Mutating an antibody Fv against a barrier-to-autointegration factor B-like protein

The starting design was an antibody Fv, a pair of heavy-chain and light-chain variable domains, set against a largely helical site on the barrier-to-autointegration factor B-like protein of Haliotis. All structures and binding effects described here were computed, and none was measured.

Target sequence: MAGQREPNDPTTSQKHENFGTNSMKGKLVTALPGIGDTYGANLKKNGYEMASQVLGQFLVLKTNEEDFALWLYKTAKVDEHNAKKCYKALKEWYDRFG

Starting design: VH: QVQLQQWGAGLLKPSETLSLTCGVYGETHYLDVWSWVRQPPGKRLEWIGEIVGSVYTDYHPSLKSRVTISLDMSKNQFSLNLTSVTAADTAVYFCARANRSESPTFDPWGQGTLVTVSS VL: DIQMTQSPSFVSASVGDRVTITCRASQGIDDLLAWYQQKPGKAPKLVIYAASNLESGVPSRFSGSGSGTEFTLTISSLQPEDFATYYCQHHSDIASFGQGTKLEIK

This is the structural model for those sequences.
Amino acid sequence: MAGQREPNDPTTSQKHENFGTNSMKGKLVTALPGIGDTYGANLKKNGYEMASQVLGQFLVLKTNEEDFALWLYKTAKVDEHNAKKCYKALKEWYDRFG
Amino acid sequence: QVQLQQWGAGLLKPSETLSLTCGVYGETHYLDVWSWVRQPPGKRLEWIGEIVGSVYTDYHPSLKSRVTISLDMSKNQFSLNLTSVTAADTAVYFCARANRSESPTFDPWGQGTLVTVSS
Amino acid sequence: DIQMTQSPSFVSASVGDRVTITCRASQGIDDLLAWYQQKPGKAPKLVIYAASNLESGVPSRFSGSGSGTEFTLTISSLQPEDFATYYCQHHSDIASFGQGTKLEIK
């Protein structure tokens, strides 16, 4: 019962659309909406190079938005706006394919 | 709108433990980052560490062995303990929130507490 | 970690002057840089965030620019209340502050 998908907030980016409709295989963390070069480098420094690894953590945290956003801050200093972008993209992927 | 007010002892002897508390007044958010920053007289600001979500702490590597930051959510207070102080720990200590839509900046700040370690 | 280096350390200027302060990061930090104003005996006050965005309530004579490793804070027409010490700051694993630029009245 997926029902309705929330649109990406005021802006839909090419990254968001590409992520939501495509395989996650082989994609770097910088393919995740909200994760640019600086946040991606921080994630890589902590062992998270691939988007699939971040998805893994999203699942370990039971898709909980607050826990995932806290983890992104702890791991890569990701701000709350960008953490919400990343969460939304992963949640939409999960709702479609999980 | 959040305000910070801090308190604790300002005069210590070498080897004692510095203990400061910061009270948080106003609305808070689950991603609010509660931080301690210090400023030795006439020198730059030095980040000590932070706590977020009551369990996630990060400390400056040079202080990590001596620092504990704790958050009491029931009292809306967070604290700094710095053990085994020396004269090098003399500074004005500030609590601050890092709560922004991008990489954390510090706003608001507590009023500051001068901590002097006698020799 | 990332070191922030400010120049000059000291500026002596008159009311009405244009003042520019520079901050350099030891590594690229995109636009993830803030500027603070600190007056004696007071806590720092946020002036600029994300390199170029003016914090609410800060006069429009303040502006910031830069990305990557080099950033500037400019005060277009110095006022008496602007005499203070200015710090740049970036937060990666730790928060790193510049050494400060003290702006004094000439």
């Amino acid at each position: 019962m997926a029902g309705q998908r929330e649109p990406n907030d005021p802006t839909t980016s090419q990254k968001h659309e590409n992520f939501g409709t495509n395989s996650m295989k082989g994609k770097l963390v910088t393919a995740l909406p909200g994760i640019g070069d600086t946040y991606g480098a921080n994630l890589k420094k902590n062992g998270y190079e691939m988007a699939s690894q971040v998805l893994g953590q999203f699942l370990v945290l039971k898709t909980n938005e607050e826990d995932f956003a806290l983890w992104l801050y702890k791991t890569a200093k990701v701000d709350e706006h960008n953490a919400k972008k990343c969460y939304k993209a992963l949640k939409e992927w999960y709702d479609r394919f999980g | 709108q959040v305000q910070l007010q801090q308190w604790g002892a300002g005069l210590l002897k070498p080897s004692e433990t510095l203990s400061l508390t910061c009270g948080v007044y106003g609305e808070t958010h689950y991603l609010d980052v509660w931080s301690w920053v210090r400023q030795p007289p006439g020198k730059r600001l030095e980040w000590i560490g932070e706590i977020v979500g009551s369990v996630y702490t990060d400390y400056h590597p040079s202080l990590k062995s001596r620092v504990t930051i704790s958050l009491d959510m029931s009292k809306n207070q967070f604290s700094l303990n710095l053990t085994s102080v020396t004269a090098a720990d003399t500074a004005v200590y500030f609590c601050a929130r890092a709560n922004r839509s991008e990489s954390p900046t510090f706003d608001p700040w507590g009023q500051g507490t001068l901590v002097t370690v006698s020799s | 970690d990332i070191q922030m280096t400010q120049s000059p350390s000291f500026v002596s200027a008159s009311v009405g002057d244009r003042v520019t302060i520079t901050c350099r990061a030891s590594q690229g930090i995109d636009d993830l840089l803030a500027w603070y104003q600190q007056k004696p005996g007071k806590a720092p006050k946020l002036v600029i965030y994300a390199a170029s965005n003016l914090e609410s309530g800060v006069p429009s004579r303040f502006s910031g620019s830069g990305s990557g490793t080099e950033f500037t804070l400019t005060i277009s027409s110095l006022q008496p209340e602007d005499f203070a010490t200015y710090y740049c700051q970036h937060h990666s694993d730790i928060a790193s502050f510049g050494q400060g630029t003290k702006l004094e009245i000439k």

Numbering runs sequentially along each chain rather than by an antibody scheme. Heavy-chain V33, E50 and P104 gathered around target Y73, while heavy-chain E50 and D58 formed salt bridges with target K77. Heavy-chain CDR-H1 lay against target E66, L70 and E80, and the light chain reached target T38, K45 and K77. Each variant was built on, and compared with, the best design so far, called the reference. Mutated residues always belong to the antibody.

1. The first variant combined heavy-chain Y30F + L31I + G53V with light-chain D30N. Y30 had packed on target E66 and L31 on A69, L70 and E80; G53 grazed L70, and D30 hydrogen-bonded to T38. The variant ranked worse and was dropped. It could not be placed confidently on the target, so no particular contact could be blamed.

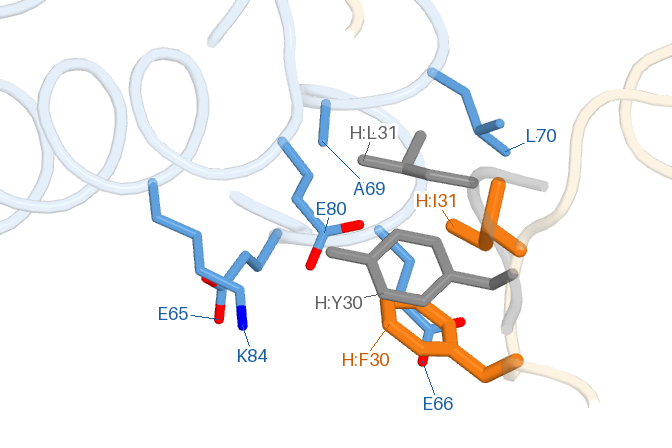
Heavy-chain Y30F + L31I laid onto the earlier pose near target E66, L70 and E80, with old side chains gray, new ones orange and target residues blue. Each close-up shows one of several predicted models, with close polar atoms joined by dashes; a bond that most other predictions lack is treated as absent in the text.

2. Heavy-chain P104V replaced a CDR-H3 proline that rested on target Y73. The variant was predicted to bind far better and became the reference. Valine still packed on Y73, and heavy-chain R100 gained packing and a salt bridge with target E80, although the heavy-chain L31 contact with target L70 and the E50 bridge to target K77 were lost. Removing proline's ring probably let the loop settle differently while keeping a compact nonpolar group on the tyrosine.

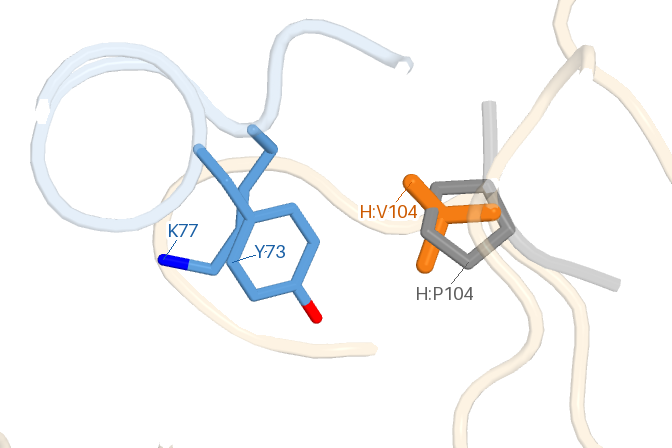
Heavy-chain P104V beside target Y73 and K77.

3. In heavy-chain L31R + S103G, the leucine had been lying against target E66 and the serine only brushed D79. A predicted gain made this the reference. R31 formed salt bridges with target E66 and E80, and the G103 backbone hydrogen-bonded to D79, while heavy-chain Y30 lost a bond to E66. Arginine complements this acidic patch and glycine permits backbone angles that other residues resist, so either could have helped.

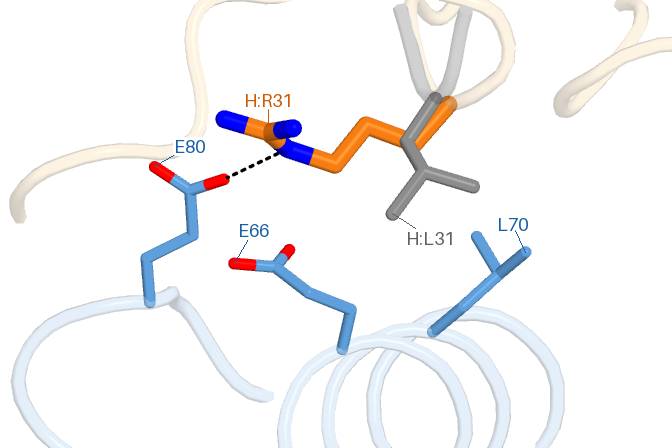
Heavy-chain L31R with target E66, L70 and E80.

4. Heavy-chain R31L + light-chain D30E removed the arginine bridging target E66 and E80 and lengthened an aspartate that bonded to T38, close to the like-charged D37. Predicted binding was about the same, and the reference stood. L31 packed on target E66 and L70, while E30 bonded to T38 and the backbone of D37. This hinted that G103 had driven the previous gain, unless the two new mutations offset each other.

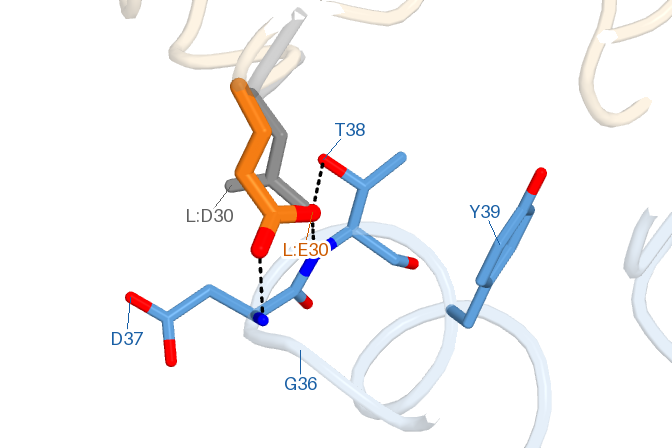
Light-chain D30E along target G36, D37, T38 and Y39.

5. Next came heavy-chain E102Q + G103P + light-chain D93Y. E102 had skimmed target D79, G103 bonded to it, and D93 paired with K45. The combination was predicted to bind worse and was discarded. Q102 packed on target D79 and H81, and Y93 on K45, but both the salt bridge and the backbone bond disappeared. Proline has no amide hydrogen to donate, a plausible part of the cost.

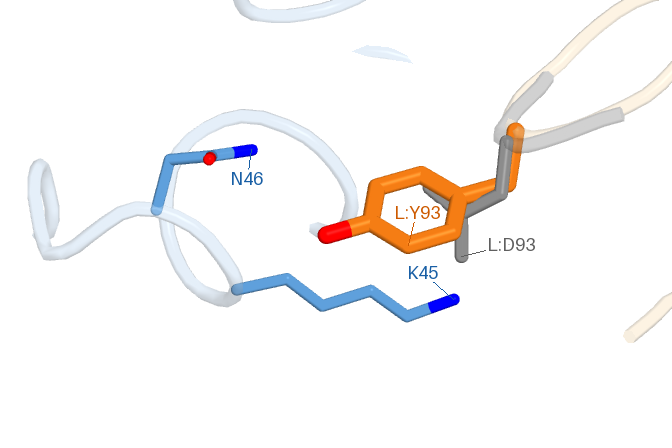
Light-chain D93Y near target K45 and N46.

6. Heavy-chain E50D + G103L altered a glutamate that both packed on and hydrogen-bonded to target Y73, together with the glycine at D79. The predicted loss was large. The shorter D50 kept its hydrogen bond but no longer packed on the ring, and L103 hardly reached D79. Both losses may have counted, and neither mutation was kept.

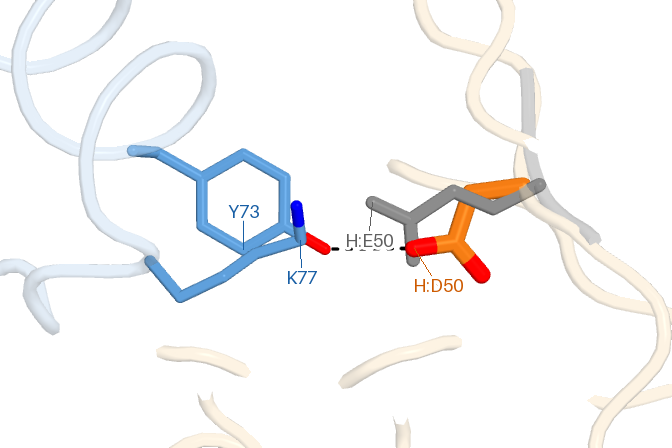
Heavy-chain E50D with target Y73 and K77.

7. Heavy-chain S101T added a methyl group to a CDR-H3 residue whose backbone bonded to that of target H81. The ranking was essentially unchanged, so serine stayed. Threonine made the same bond, as might be expected of a contact that does not use the side chain.

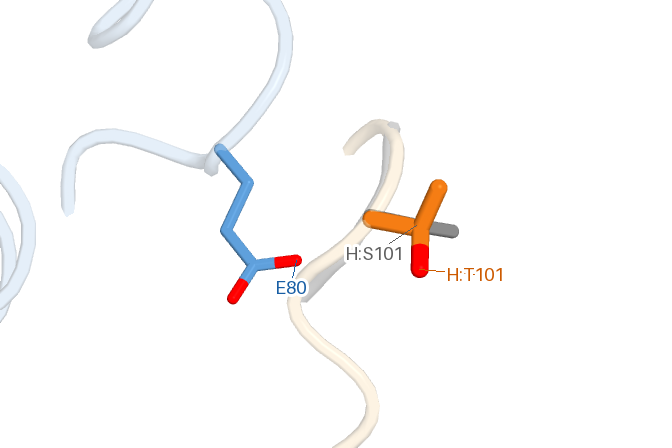
Heavy-chain S101T near target E80.

8. Heavy-chain G53Q + T105S + light-chain S92V changed two residues with no steady target contact and a CDR-L3 serine that grazed target N42 and K77. This variant ranked better, and all three were carried forward. V92 packed on target T38 and bonded to N42 through its backbone; Q53 made only glancing contacts and S105 none that lasted. Heavy-chain Y56 gained a bond to target K77, while the light chain lost two bonds to T38 and its bridge to K45. Valine was the likeliest contributor, though it was not tested alone.

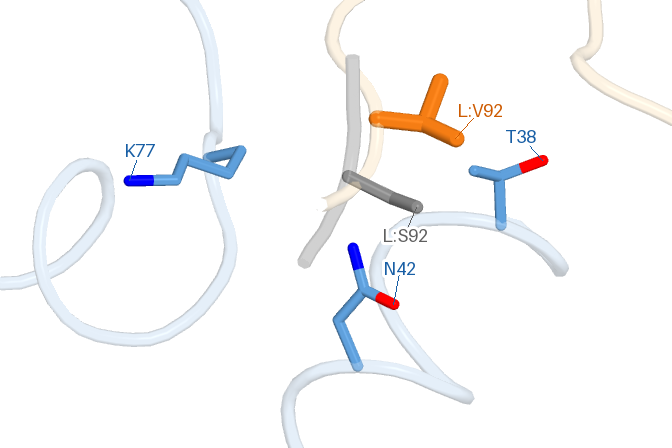
Light-chain S92V among target T38, N42 and K77.

9. Heavy-chain Y56F + S101V + G103S involved a tyrosine that packed on target K74 and bonded to its backbone and to K77, plus the residues bonded to H81 and D79. A predicted loss left the reference in place. F56 kept only the packing, V101 preserved the H81 bond, and S103 lost the D79 bond. Even a small side chain at 103 seemed to disturb that contact, although the missing tyrosine hydroxyl could also have mattered.

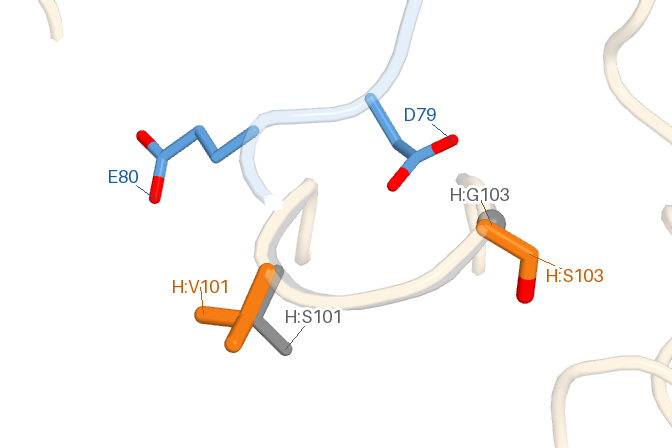
Heavy-chain S101V + G103S near target D79 and E80.

10. In heavy-chain H29S + Y30K + V55T + A98V, Y30 had bonded to target D67, A98 just reached Y73, and the other two had no lasting contact. The variant was predicted to bind better and took over as the reference. Of the new residues, only V98 touched the target steadily, packing on Y73. Heavy-chain R31 gained a bridge to target D67, heavy-chain V52 packed on K74, and light-chain D93 regained K45. Fuller enclosure of Y73 and better charge pairing were both plausible causes.

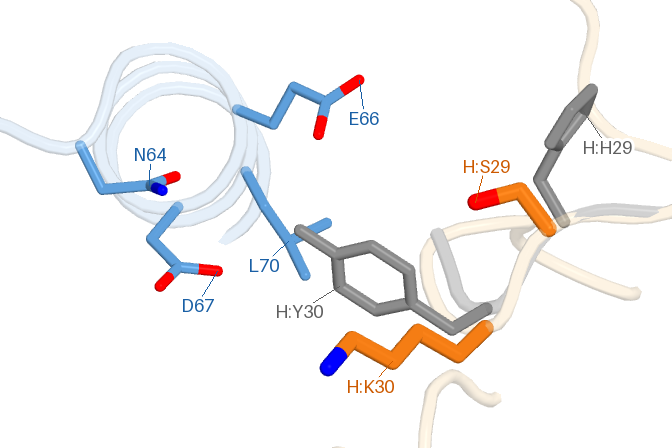
Heavy-chain Y30K + H29S near target N64, E66, D67 and L70.

11. Heavy-chain Y56T + G103V + V104W replaced the residues contacting target K74 and K77, D79, and Y73, respectively. The variant ranked far worse and was set aside. W104 spread across target Y39, Y73, K77 and D79, but the hydrogen bonds from 56 and 103 vanished, as did the light-chain bridge to K45. The bulky indole may have gained its contacts at the expense of the surrounding fit.

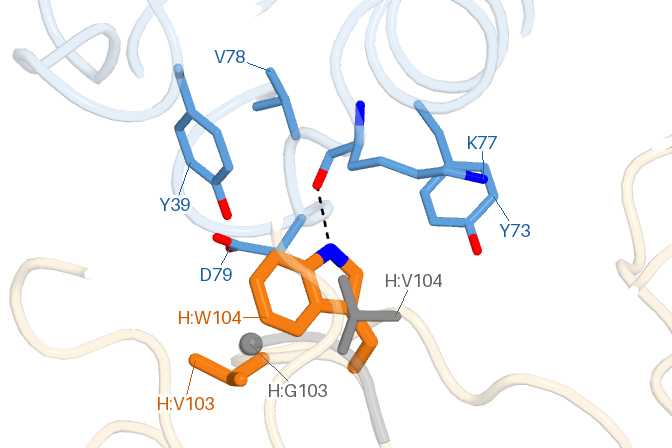
Heavy-chain V104W + G103V with target Y39, Y73, K77 and D79.

12. Heavy-chain V98I enlarged a valine lying against target Y73. No clear change was predicted, and valine was retained. Isoleucine packed on the same ring, suggesting room for the extra carbon but no reward for it.

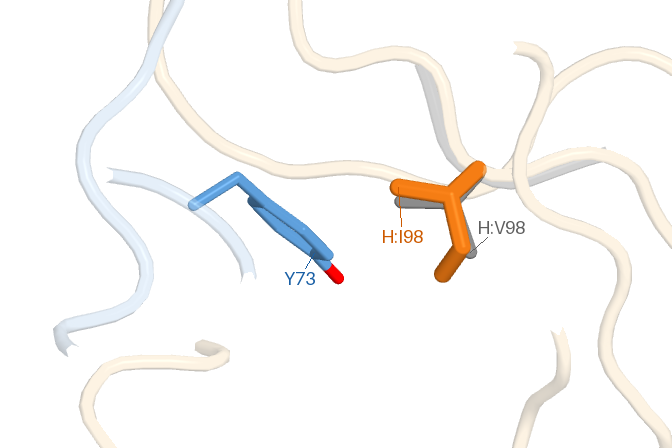
Heavy-chain V98I against target Y73.

13. Heavy-chain Y56Q + light-chain D30S exchanged the tyrosine bonded to target K74 and K77 and the aspartate bonded to T38. It ranked level with the reference, which was kept. Q56 still packed on K74, but the hydrogen bonds at both positions were gone, and light-chain L32 left T38. Those bonds apparently contributed little, perhaps because water could replace them.

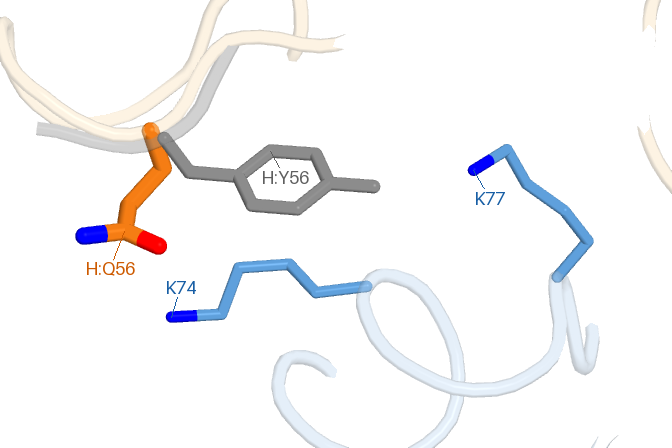
Heavy-chain Y56Q beside target K74 and K77.

14. Heavy-chain V52Y + D58E + S101P was joined by light-chain V92L. V52 had packed on target L70 and K74, D58 bridged to K77, S101 bonded to H81, and V92 met T38 and N42. Predicted binding was far worse, and the variant was rejected. Y52 now reached target L61 and D67, E58 switched to K74, and L92 moved onto Y73, K74 and K77. P101 lost contact, and heavy-chain E50 and Y56 lost their bonds to K77. Such widespread changes suggested that the larger side chains or the proline had shifted the whole Fv.

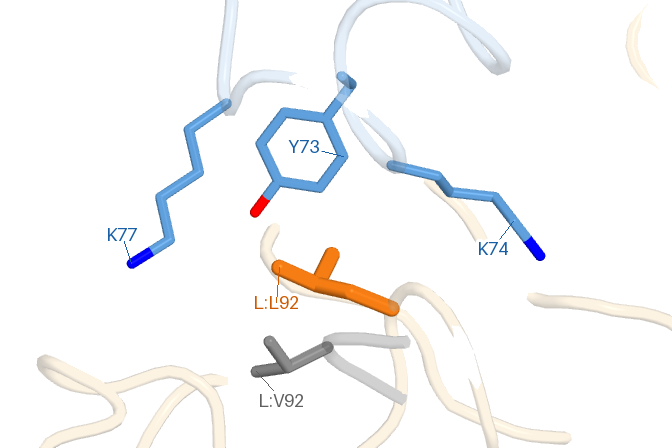
Light-chain V92L with target Y73, K74 and K77, the old binder laid onto the new pose.

15. Heavy-chain R100E + S101N + E102Y + V104M rewrote much of CDR-H3. R100 had packed on target Y73 and held E80 by a salt bridge and a backbone bond; S101 and E102 met H81, and V104 met Y73. A large predicted loss ruled the variant out. M104 stayed on Y73, but N101 and Y102 largely let go of H81, and E100 placed a negative charge beside E80. That repulsion was a likely contributor.

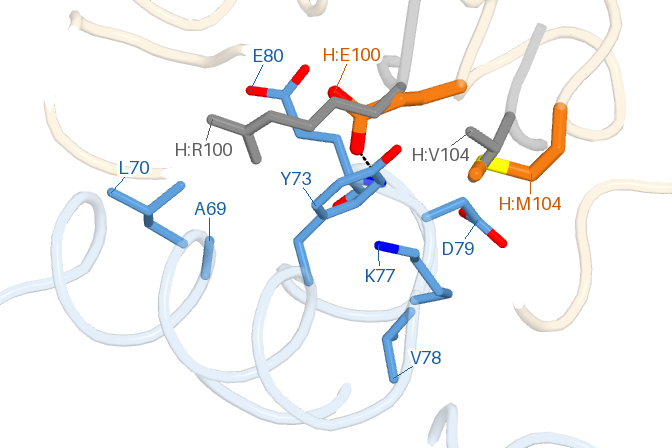
Heavy-chain R100E + V104M with target Y73, K77, D79 and E80.

16. Heavy-chain R31K + D58N + R100K + V104L altered the salt-bridge partners of target E66 and D67, K77, and E80, along with the valine on Y73. It ranked worse and was not adopted. K31 bridged only to D67, N58 scarcely touched K77, and K100 lost the E80 bridge. L104 extended to K77 and D79, while the loop's H81 contacts disappeared. Weaker charge pairing or crowding by leucine could explain the loss.

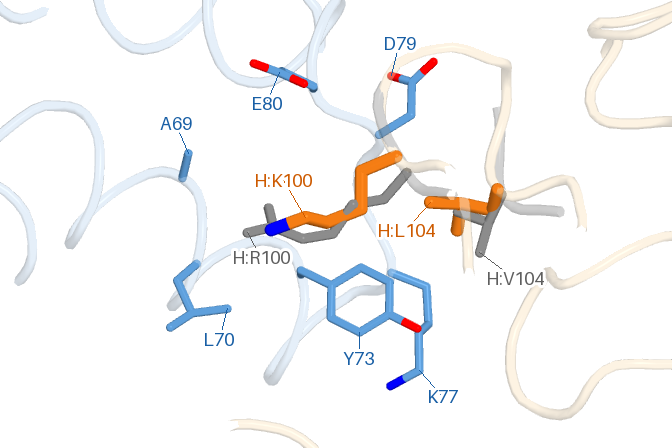
Heavy-chain R100K + V104L with target Y73, K77, D79 and E80.

17. Heavy-chain Y56F + R100K was combined with light-chain D30A + D93T, at positions that had bonded to target K74 and K77, E80, T38, and K45, respectively. The prediction barely moved, and the reference remained. Here K100 kept the E80 bridge, so lysine could evidently stand in for arginine. F56 retained only its packing, and A30 and T93 made faint contacts, suggesting that the polar bonds at these three positions were dispensable.

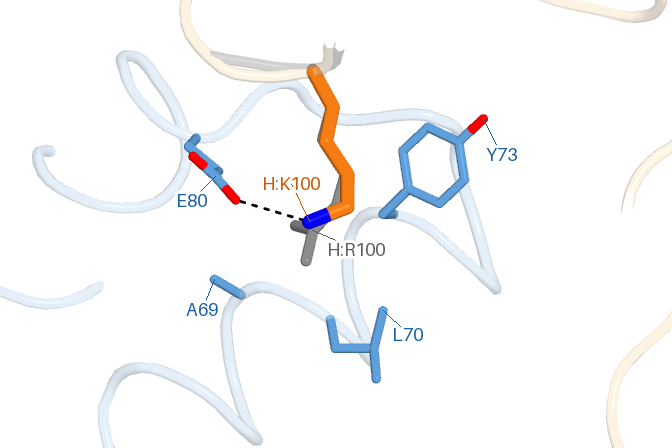
Heavy-chain R100K with target L70, Y73 and E80.

18. Heavy-chain R31Y + E102L + V104A + light-chain D30E changed residues touching target E66, D67 and L70, then H81, Y73 and T38. The variant ranked about the same and did not replace the reference. Y31 packed on the same patch and bonded to D67, and E30 reached the backbone of D37 and T38. However, L102 lost contact, A104 only grazed Y73, and heavy-chain R100 and S101 lost the E80 bridge and H81 bond. Gains may have offset losses, but the contacts did not clearly explain the tie.

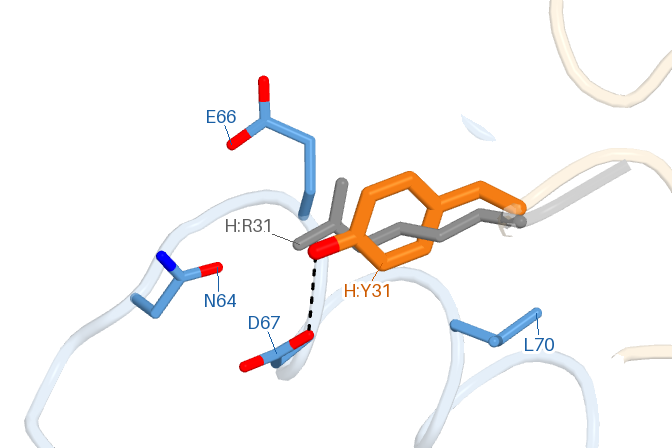
Heavy-chain R31Y with target N64, E66, D67 and L70.

The best design was variant 10, which had a confidently modelled interface and was predicted to bind far better than the start. It carried heavy-chain H29S + Y30K + L31R + G53Q + V55T + A98V + S103G + P104V + T105S and light-chain S92V.

Final design: VH: QVQLQQWGAGLLKPSETLSLTCGVYGETSKRDVWSWVRQPPGKRLEWIGEIVQSTYTDYHPSLKSRVTISLDMSKNQFSLNLTSVTAADTAVYFCARVNRSEGVSFDPWGQGTLVTVSS VL: DIQMTQSPSFVSASVGDRVTITCRASQGIDDLLAWYQQKPGKAPKLVIYAASNLESGVPSRFSGSGSGTEFTLTISSLQPEDFATYYCQHHVDIASFGQGTKLEIK

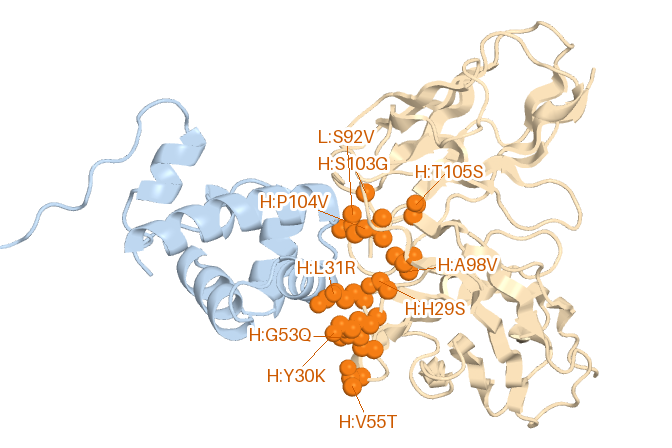
The final complex, with the target pale blue, the binder pale orange and side chains that differ from the start as orange spheres.

For this target, the predictions favored enclosing Y73 with compact nonpolar residues at heavy-chain 33, 98 and 104, alongside heavy-chain E50. Valine at 104 gave the only gain traceable to a single mutation. They also favored glycine at heavy-chain 103 for a backbone bond to target D79, arginine or lysine at heavy-chain 100 facing E80, and acidic heavy-chain E50 and D58 facing K77. Valines suited heavy-chain 52, on target L70 and K74, and light-chain 92, on T38. Heavy-chain R31 complemented target E66 and D67, though leucine and tyrosine appeared tolerable; heavy-chain 56 and light-chain 30 and 93 were also permissive.

The predictions disfavored any side chain tried at heavy-chain 103, residues larger than valine at 104, a negative charge at 100, proline at 101, a shortened E50, and extra bulk at heavy-chain 52 or light-chain 92. Each of these cautions came from variants with several mutations, so the individual penalties remained inferences.